# Mutating a minibinder against a bacterial DUF7831 protein

The target was a DUF7831 domain-containing protein from bacteria.

Target sequence: MPLEYRKWITREMLQAEPDTLFVFGDNLQRKGLGGQAKSMRGEPNAIGIPTKKRPSNNEDAFFTDQDLDEVRNEIDSEFRRLEAHLIAGGFVVWPEDGIGTGFADLPRRAPKFWDYLEGNRSRLERITS

Starting binder sequence: MKSIAQQIAELKKTATPEEMRAFVRENKAAVEKAIGQPNSTDEQLDILADFFYDYPIGPENKYIFKGE

Predicted complex (target, then binder):
């Protein structure tokens, strides 16, 4: 279906499916090849949604709920692109393990931020059904 | 007559987000033809309008506009 979940996303997949948008957990600096970005950053069809402040594992690089208002517009912008792509009949691949679930650990560190992201992801499922 | 993509590109130079939503709703059939998808809901049209407003969209940019 238009929104698909895949566990093992490779750079070869992005290159083989150039009309599909692939989502990964990103940072506000849009840099680094840690985590999901390793296989996705740099490809024209890779969509990074910020789940931490910068490509670091220092505690001050992770979001808390206090960051949500500042980051909300950037998150909304990326989801608007995904939604429009789905409405136009395109395909979107979401990581099966989710975004913000590794060291960023949004369910624990930023539960309201997490709920906001998950609400938007659920909307992607609804908008194409 | 200008394509719907050209009309959207011109409109966004001066429009508010609300004016873009109104334009897309008023031109539903042309928008559906241009993206190649029928039967858009009002919610979907508003999402498309917000996307058109936020992203660089022009006559040369075809990754969402399929009907030419």
């Amino acid at each position: 279906m238009p929104l698909e979940y895949r566990k093992w996303i490779t750079r070869e997949m992005l290159q083989a499916e150039p009309d599909t948008l692939f989502v990964f957990g990103d940072n506000l600096q849009r840099k680094g090849l840690g985590g999901q970005a390793k296989s996705m950053r740099g490809e024209p069809n890779a969509i990074g949604i910020p789940t931490k402040k910068r490509p670091s594992n220092n505690e001050d690089a992770f979001f808390t709920d206090q960051d949500l208002d500042e980051v909300r517009n950037e998150i909304d912008s990326e989801f608007r692109r995904l939604e429009a792509h789905l409405i136009a009949g395109g395909f979107v691949v979401w990581p099966e393990d989710g975004i913000g679930t590794g060291f960023a650990d949004l369910p624990r560190r930023a539960p309201k931020f997490w709920d906001y992201l998950e609400g938007n992801r659920s909307r992607l499922e609804r908008i194409t059904s | 007559m200008k394509s719907i993509a050209q009309q959207i590109a011109e409109l966004k130079k001066t429009a508010t987000p609300e004016e873009m939503r109104a334009f897309v709703r008023e031109n539903k059939a042309a928008v559906e033809k241009a993206i190649g998808q029928p039967n858009s809901t009002d919610e979907q049209l508003d999402i498309l309008a917000d996307f058109f407003y936020d992203y660089p969209i022009g006559p040369e940019n075809k990754y969402i506009f399929k009907g030419e």

All structures and effects on binding here are a prediction model's estimates, not measurements.

## The binder's C-terminal loop

Round 1 tried K66→W, which was predicted to be strongly unfavorable for binding. The lysine had hydrogen-bonded to the backbone of the target's A88, and the mutant could not be placed reliably on the target. A bulky ring may have fit poorly where a flexible chain had been. The starting design remained the baseline, the best design so far and the one each new mutation was made on.

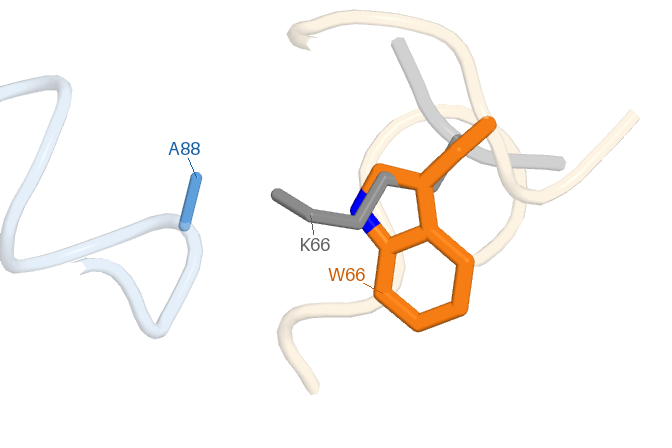
K66→W overlaid on the baseline pose near target A88, with the old side chain gray, the new one orange and target residues blue. The close-ups each come from a single predicted structure, whose polar contacts are dashed; the text follows the consensus of the predictions, so the two can differ.

Round 2 made Y63→K, and honestly, the prediction looked like a big step backward. This loop tyrosine had no consistent contact with the target, so the contacts did not explain why the mutant lacked a clear binding mode. It was dropped.

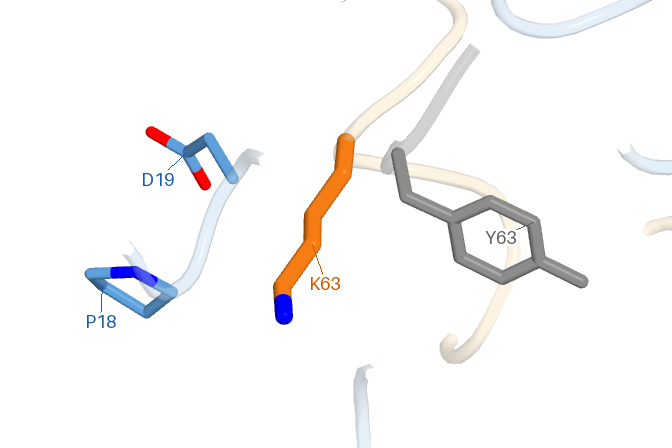
Y63→K overlaid on the baseline pose, with target P18 and D19.

With I64→A in round 3, binding was predicted to be far poorer, and the baseline stood. The isoleucine had rested against the target's A84 and A88. Alanines offer little surface of their own, so covering them probably took a larger side chain than another alanine.

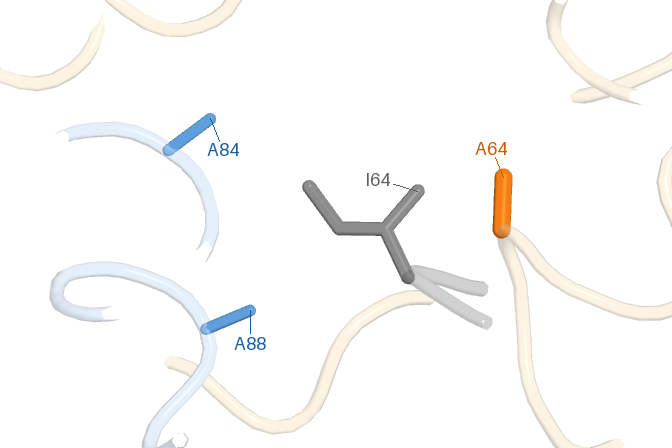
I64→A overlaid on the baseline pose, with target A84 and A88.

## Helix 3 and its flanking loops

Round 4 paired E43→V/L48→Y. One would expect this variant to bind much more weakly than the baseline, and neither mutation was kept. In the binder's third helix, E43 had formed a salt bridge with target R126, while L48 lay against target A84 and I87. Valine removed the charge and tyrosine may have crowded a snug hydrophobic contact, but either could have been responsible.

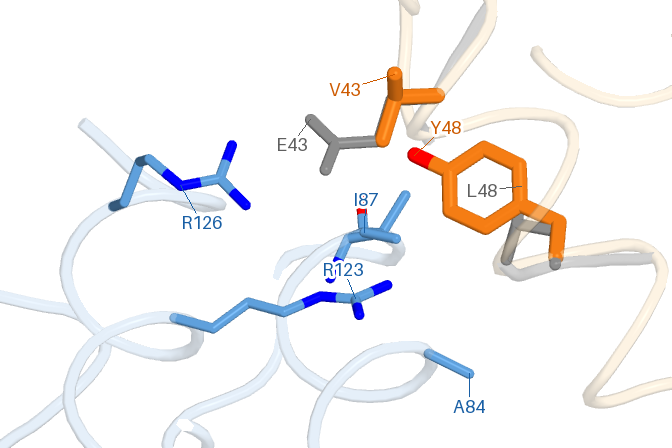
E43→V/L48→Y overlaid on the baseline pose, with target A84, I87, R123 and R126.

Round 5 set I47→R/F51→K against the baseline: the variant was computed to bind far more weakly and was discarded. I47 had nestled among the target's E83, I87 and I127, and F51 had covered its R80, R81 and A84. Together, the mutations put positive charges into a largely hydrophobic contact bordered by arginines, plausibly adding repulsion to lost packing.

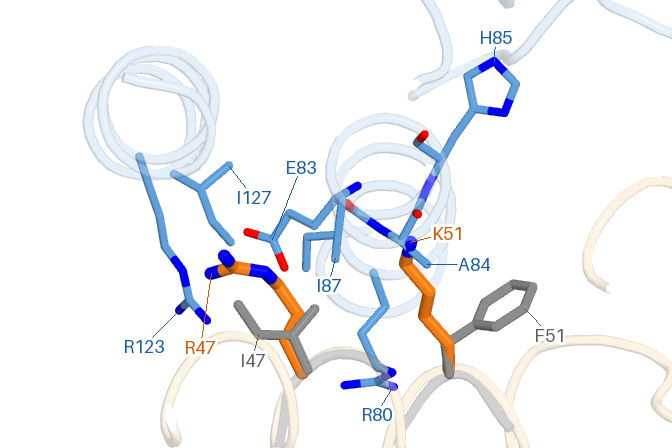
I47→R/F51→K overlaid on the baseline pose, with target R80, E83, A84, H85, I87, R123 and I127.

In round 6, D50→Q was modelled as highly unfavorable. The helix 3 aspartate had sat against target R80. Glutamine is polar but neutral, so the result suggested that negative charge was useful beside that arginine. D50 stayed.

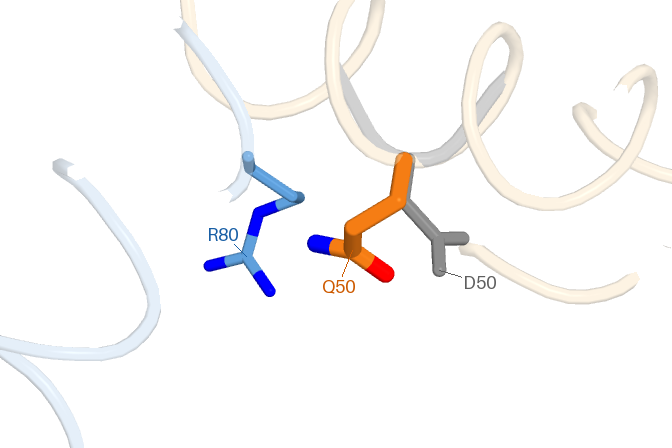
D50→Q overlaid on the baseline pose, with target R80.

Round 7 tried Q37→K/T41→S, which frankly looked like a major setback in the prediction and was not kept. Both positions lay in the loop before helix 3. Q37 had touched the target's A88 and G89, whereas T41 had no lasting partner. That made the lysine the likelier culprit, though this round could not separate them.

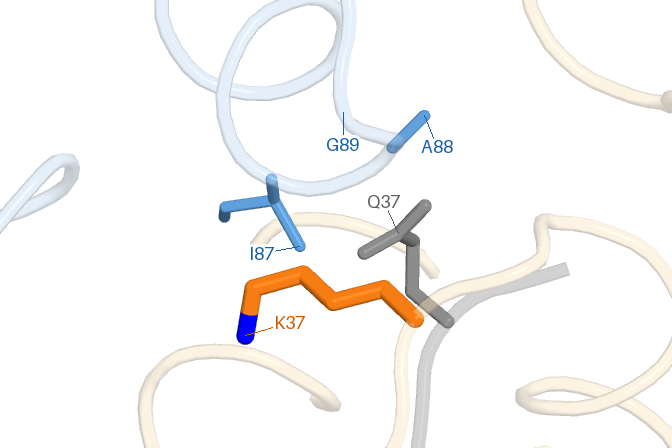
Q37→K with target I87, A88 and G89.

With D54→G/I64→F in round 8, predicted binding was much poorer, and the baseline held. Glycine erased D54's salt bridge to target R80 and may have loosened helix 3. Phenylalanine meanwhile put a rigid ring where I64 had met target A84 and A88. Their separate effects were unknown.

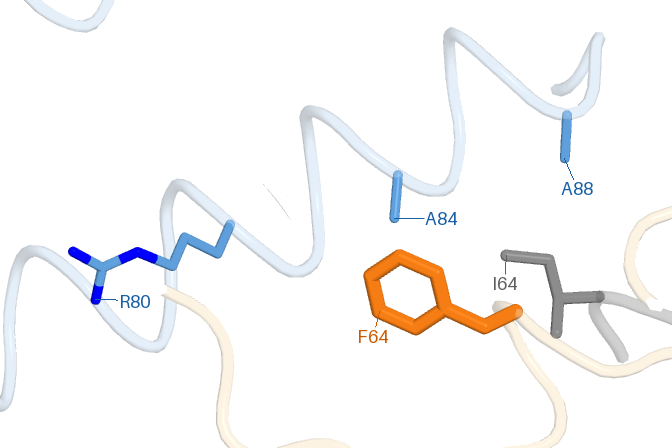
I64→F with target R80, A84 and A88.

Round 9 made Q37→K alone, and one would expect it to bind far more weakly than the baseline. The lysine was therefore enough to do the damage without T41→S. Perhaps a charged group was harder to accommodate than a neutral amide against target A88 and G89, at the end of a helix. Q37 stayed.

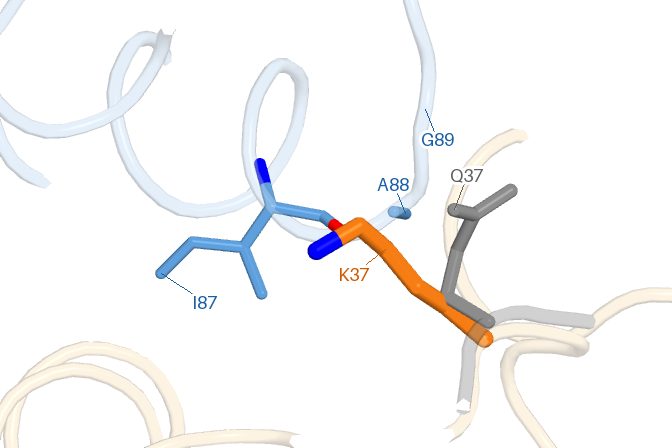
Q37→K with target I87, A88 and G89.

So, round 10, I47→V versus the baseline: the variant was predicted to bind much more weakly and was set aside. Valine is only one carbon smaller, yet the mutant had no dependable position on the target. The patch formed by target E83, I87 and I127 apparently needed isoleucine's full reach.

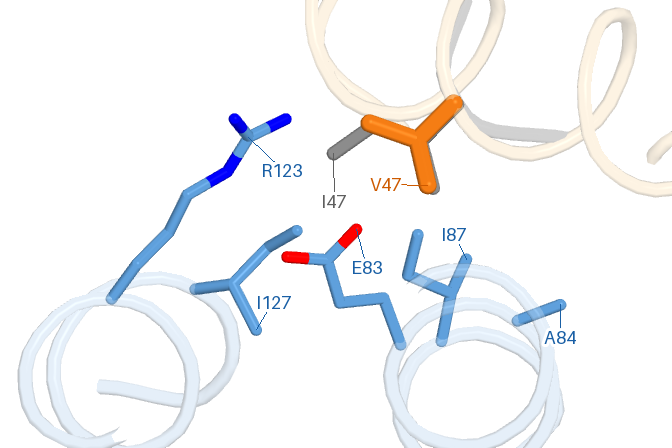
I47→V overlaid on the baseline pose, with target E83, A84, I87, R123 and I127.

## Around the target's S77 and R80

Round 11 combined D50→E/Y55→H, computed to be very unfavorable and not carried forward. Glutamate preserved the charge beside target R80 but lengthened the side chain. Y55, just past helix 3, had leaned on target R81 and hydrogen-bonded to both the backbone and side chain of target S77. The shorter histidine may not have spanned that gap, although neither mutation was tested alone.

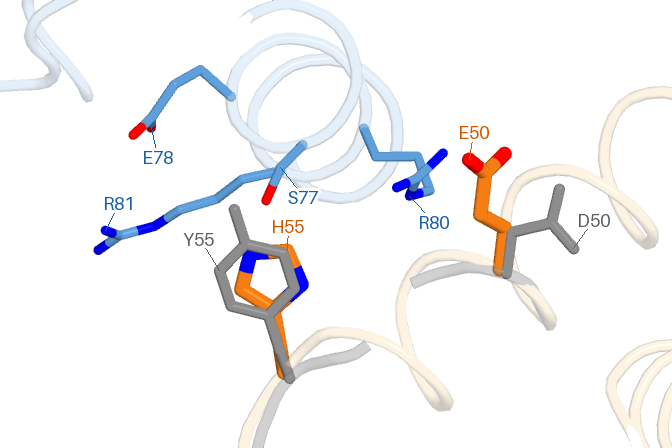
D50→E/Y55→H overlaid on the baseline pose, with target S77, E78, R80 and R81.

Round 12 made D54→E, and honestly, the modelled mutant looked like an improvement. Like the aspartate, the glutamate lay against target R80 and formed a salt bridge with it. Elsewhere, binder E43 gained contact with target I127, and binder Y55 lost its hydrogen bond to the side chain of target S77. The extra length may have let helix 3 settle more comfortably while keeping the charge pair. This became the baseline.

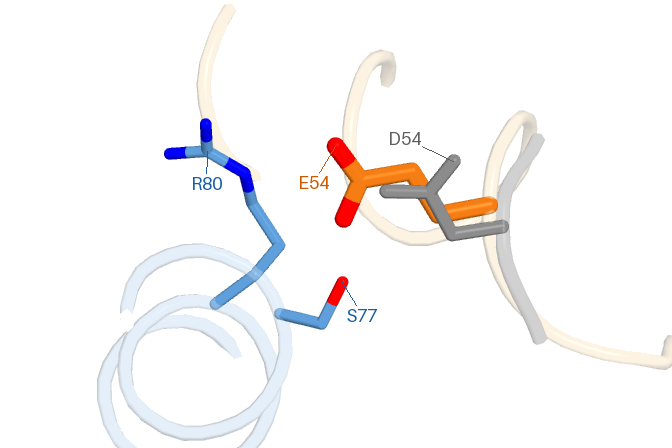
D54→E with target S77 and R80.

## Around the target's H85, I87 and A88

With I35→F added in round 13, binding was expected to be far poorer. I35, in the binder's second helix, had touched target A88. A broad ring may have crowded that contact or disturbed the binder's own fold. The isoleucine stayed.

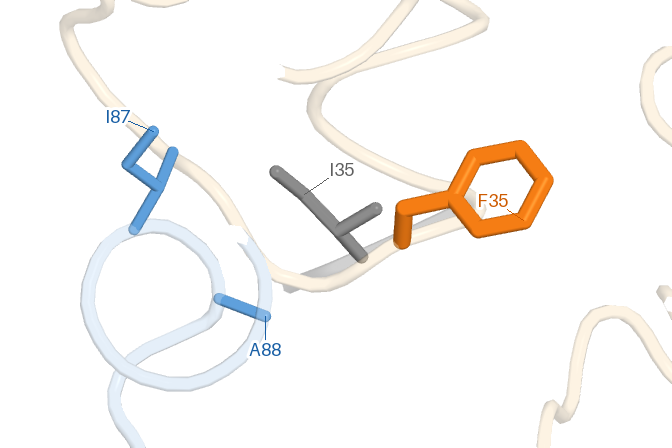
I35→F overlaid on the baseline pose, with target I87 and A88.

Round 14 tried S40→L, a variant one would expect to bind more tightly than the baseline. The loop serine had no regular target contact, and the leucine only grazed target I87. Binder Y55 regained its bond to target S77, while binder I35 and Q37 lost contact with target A88 and G89, respectively. A little more hydrophobic cover may have helped, but so light a touch was a thin explanation. S40→L joined D54→E in the baseline.

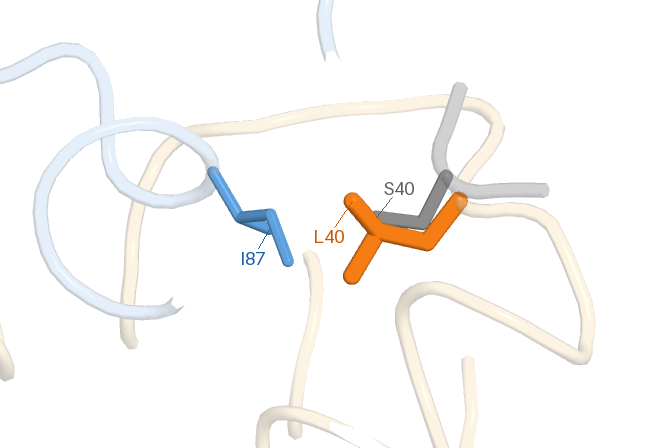
S40→L with target I87.

Round 15 put Y63→K/I64→Y up against that baseline: the variant was predicted to bind tighter, and both mutations were kept. Y63 had by then come to rest against target H85, which K63 only brushed. Where I64 had contacted target A84 and A88, Y64 lay against H85 and A88 and hydrogen-bonded to the histidine. Binder E54 also gained contact with target S77, while binder D50 lost a salt bridge it had been making to target R80.

Tyrosine's ring and hydroxyl both suit a histidine partner, so Y64 may have taken over from Y63. That could explain why Y63→K was tolerated here but not in round 2. Still, the baseline had changed, and I64→Y was never tested alone.

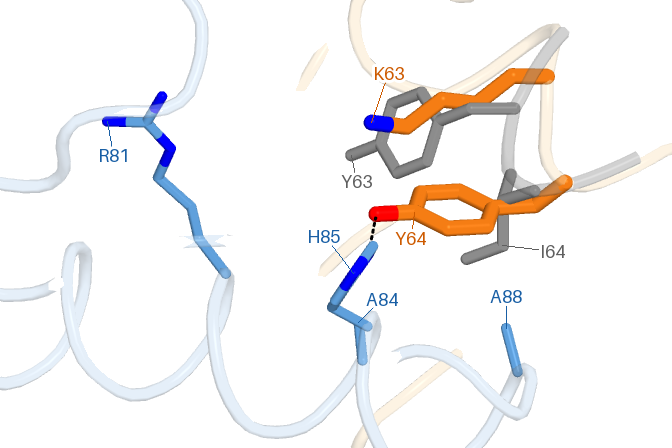
Y63→K/I64→Y with target R81, A84, H85 and A88.

In round 16, Y64→S was predicted to be strongly unfavorable, so Y64 stayed. Serine kept a hydroxyl, but probably could neither reach target H85 nor cover target A88. As with alanine in round 3, a small side chain fared badly here.

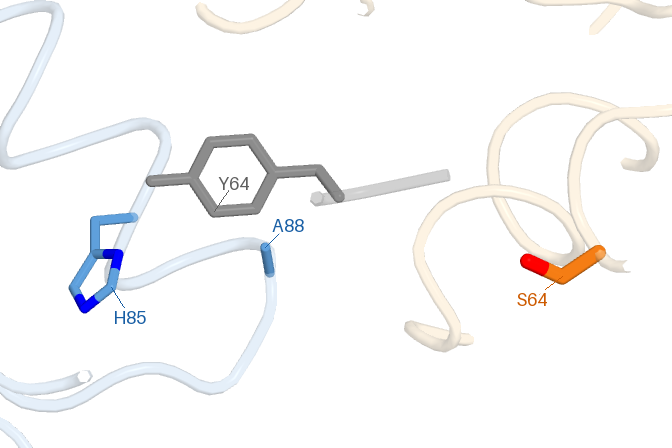
Y64→S overlaid on the baseline pose, with target H85 and A88.

Round 17 made Q44→F, and the prediction honestly looked like a long step backward. The helix 3 glutamine had fitted against target I87 and I127 and hydrogen-bonded to the latter's backbone. Phenylalanine could not make that bond and may have been too bulky, despite its hydrophobic neighbors. It was dropped.

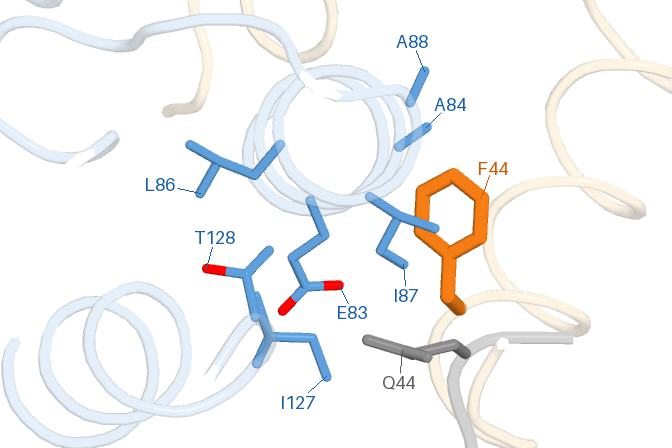
Q44→F overlaid on the baseline pose, with target E83, A84, L86, I87, A88, I127 and T128.

## The whole interface

The best design came from round 15 and carried S40→L/D54→E/Y63→K/I64→Y. It ranked far above the start, with a confidently predicted interface.

Final binder sequence: MKSIAQQIAELKKTATPEEMRAFVRENKAAVEKAIGQPNLTDEQLDILADFFYEYPIGPENKKYFKGE

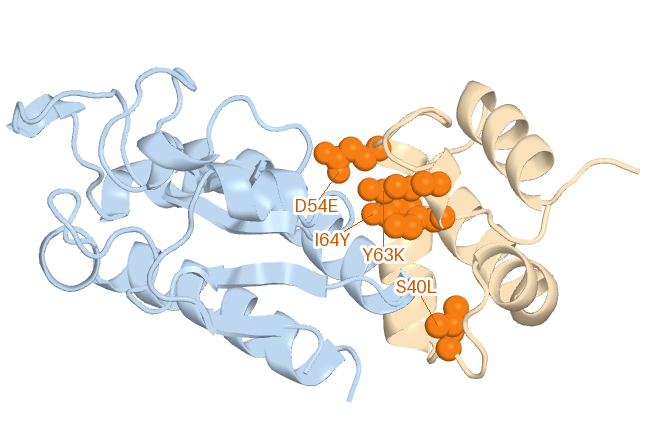
The final complex, with the target pale blue, the binder pale orange and side chains that differ from the start as orange spheres.

Against this target, the predictions favored a hydrophobic center on binder helix 3, with I47, L48 and F51 together covering target A84, I87 and I127. Acidic binder residues met the surrounding target arginines: E43 paired with R126, E54 with R80 and E60 with R81, while D50 lay beside R80. At position 54, glutamate did better than aspartate.

At the edges, the favored side chains could both pack and hydrogen-bond. Binder Q37 and Q44 reached the target backbone at A88 and I127, and binder Y55 and Y64 engaged target S77 and H85. Leucine was preferred to serine at binder position 40.

The predictions argued against shortening binder I47, placing a small residue at 64, neutralizing D50 or putting lysine at 37. Extra bulk was no general remedy either, since the aromatic residues tried at 35, 44 and 66 all sharply weakened predicted binding.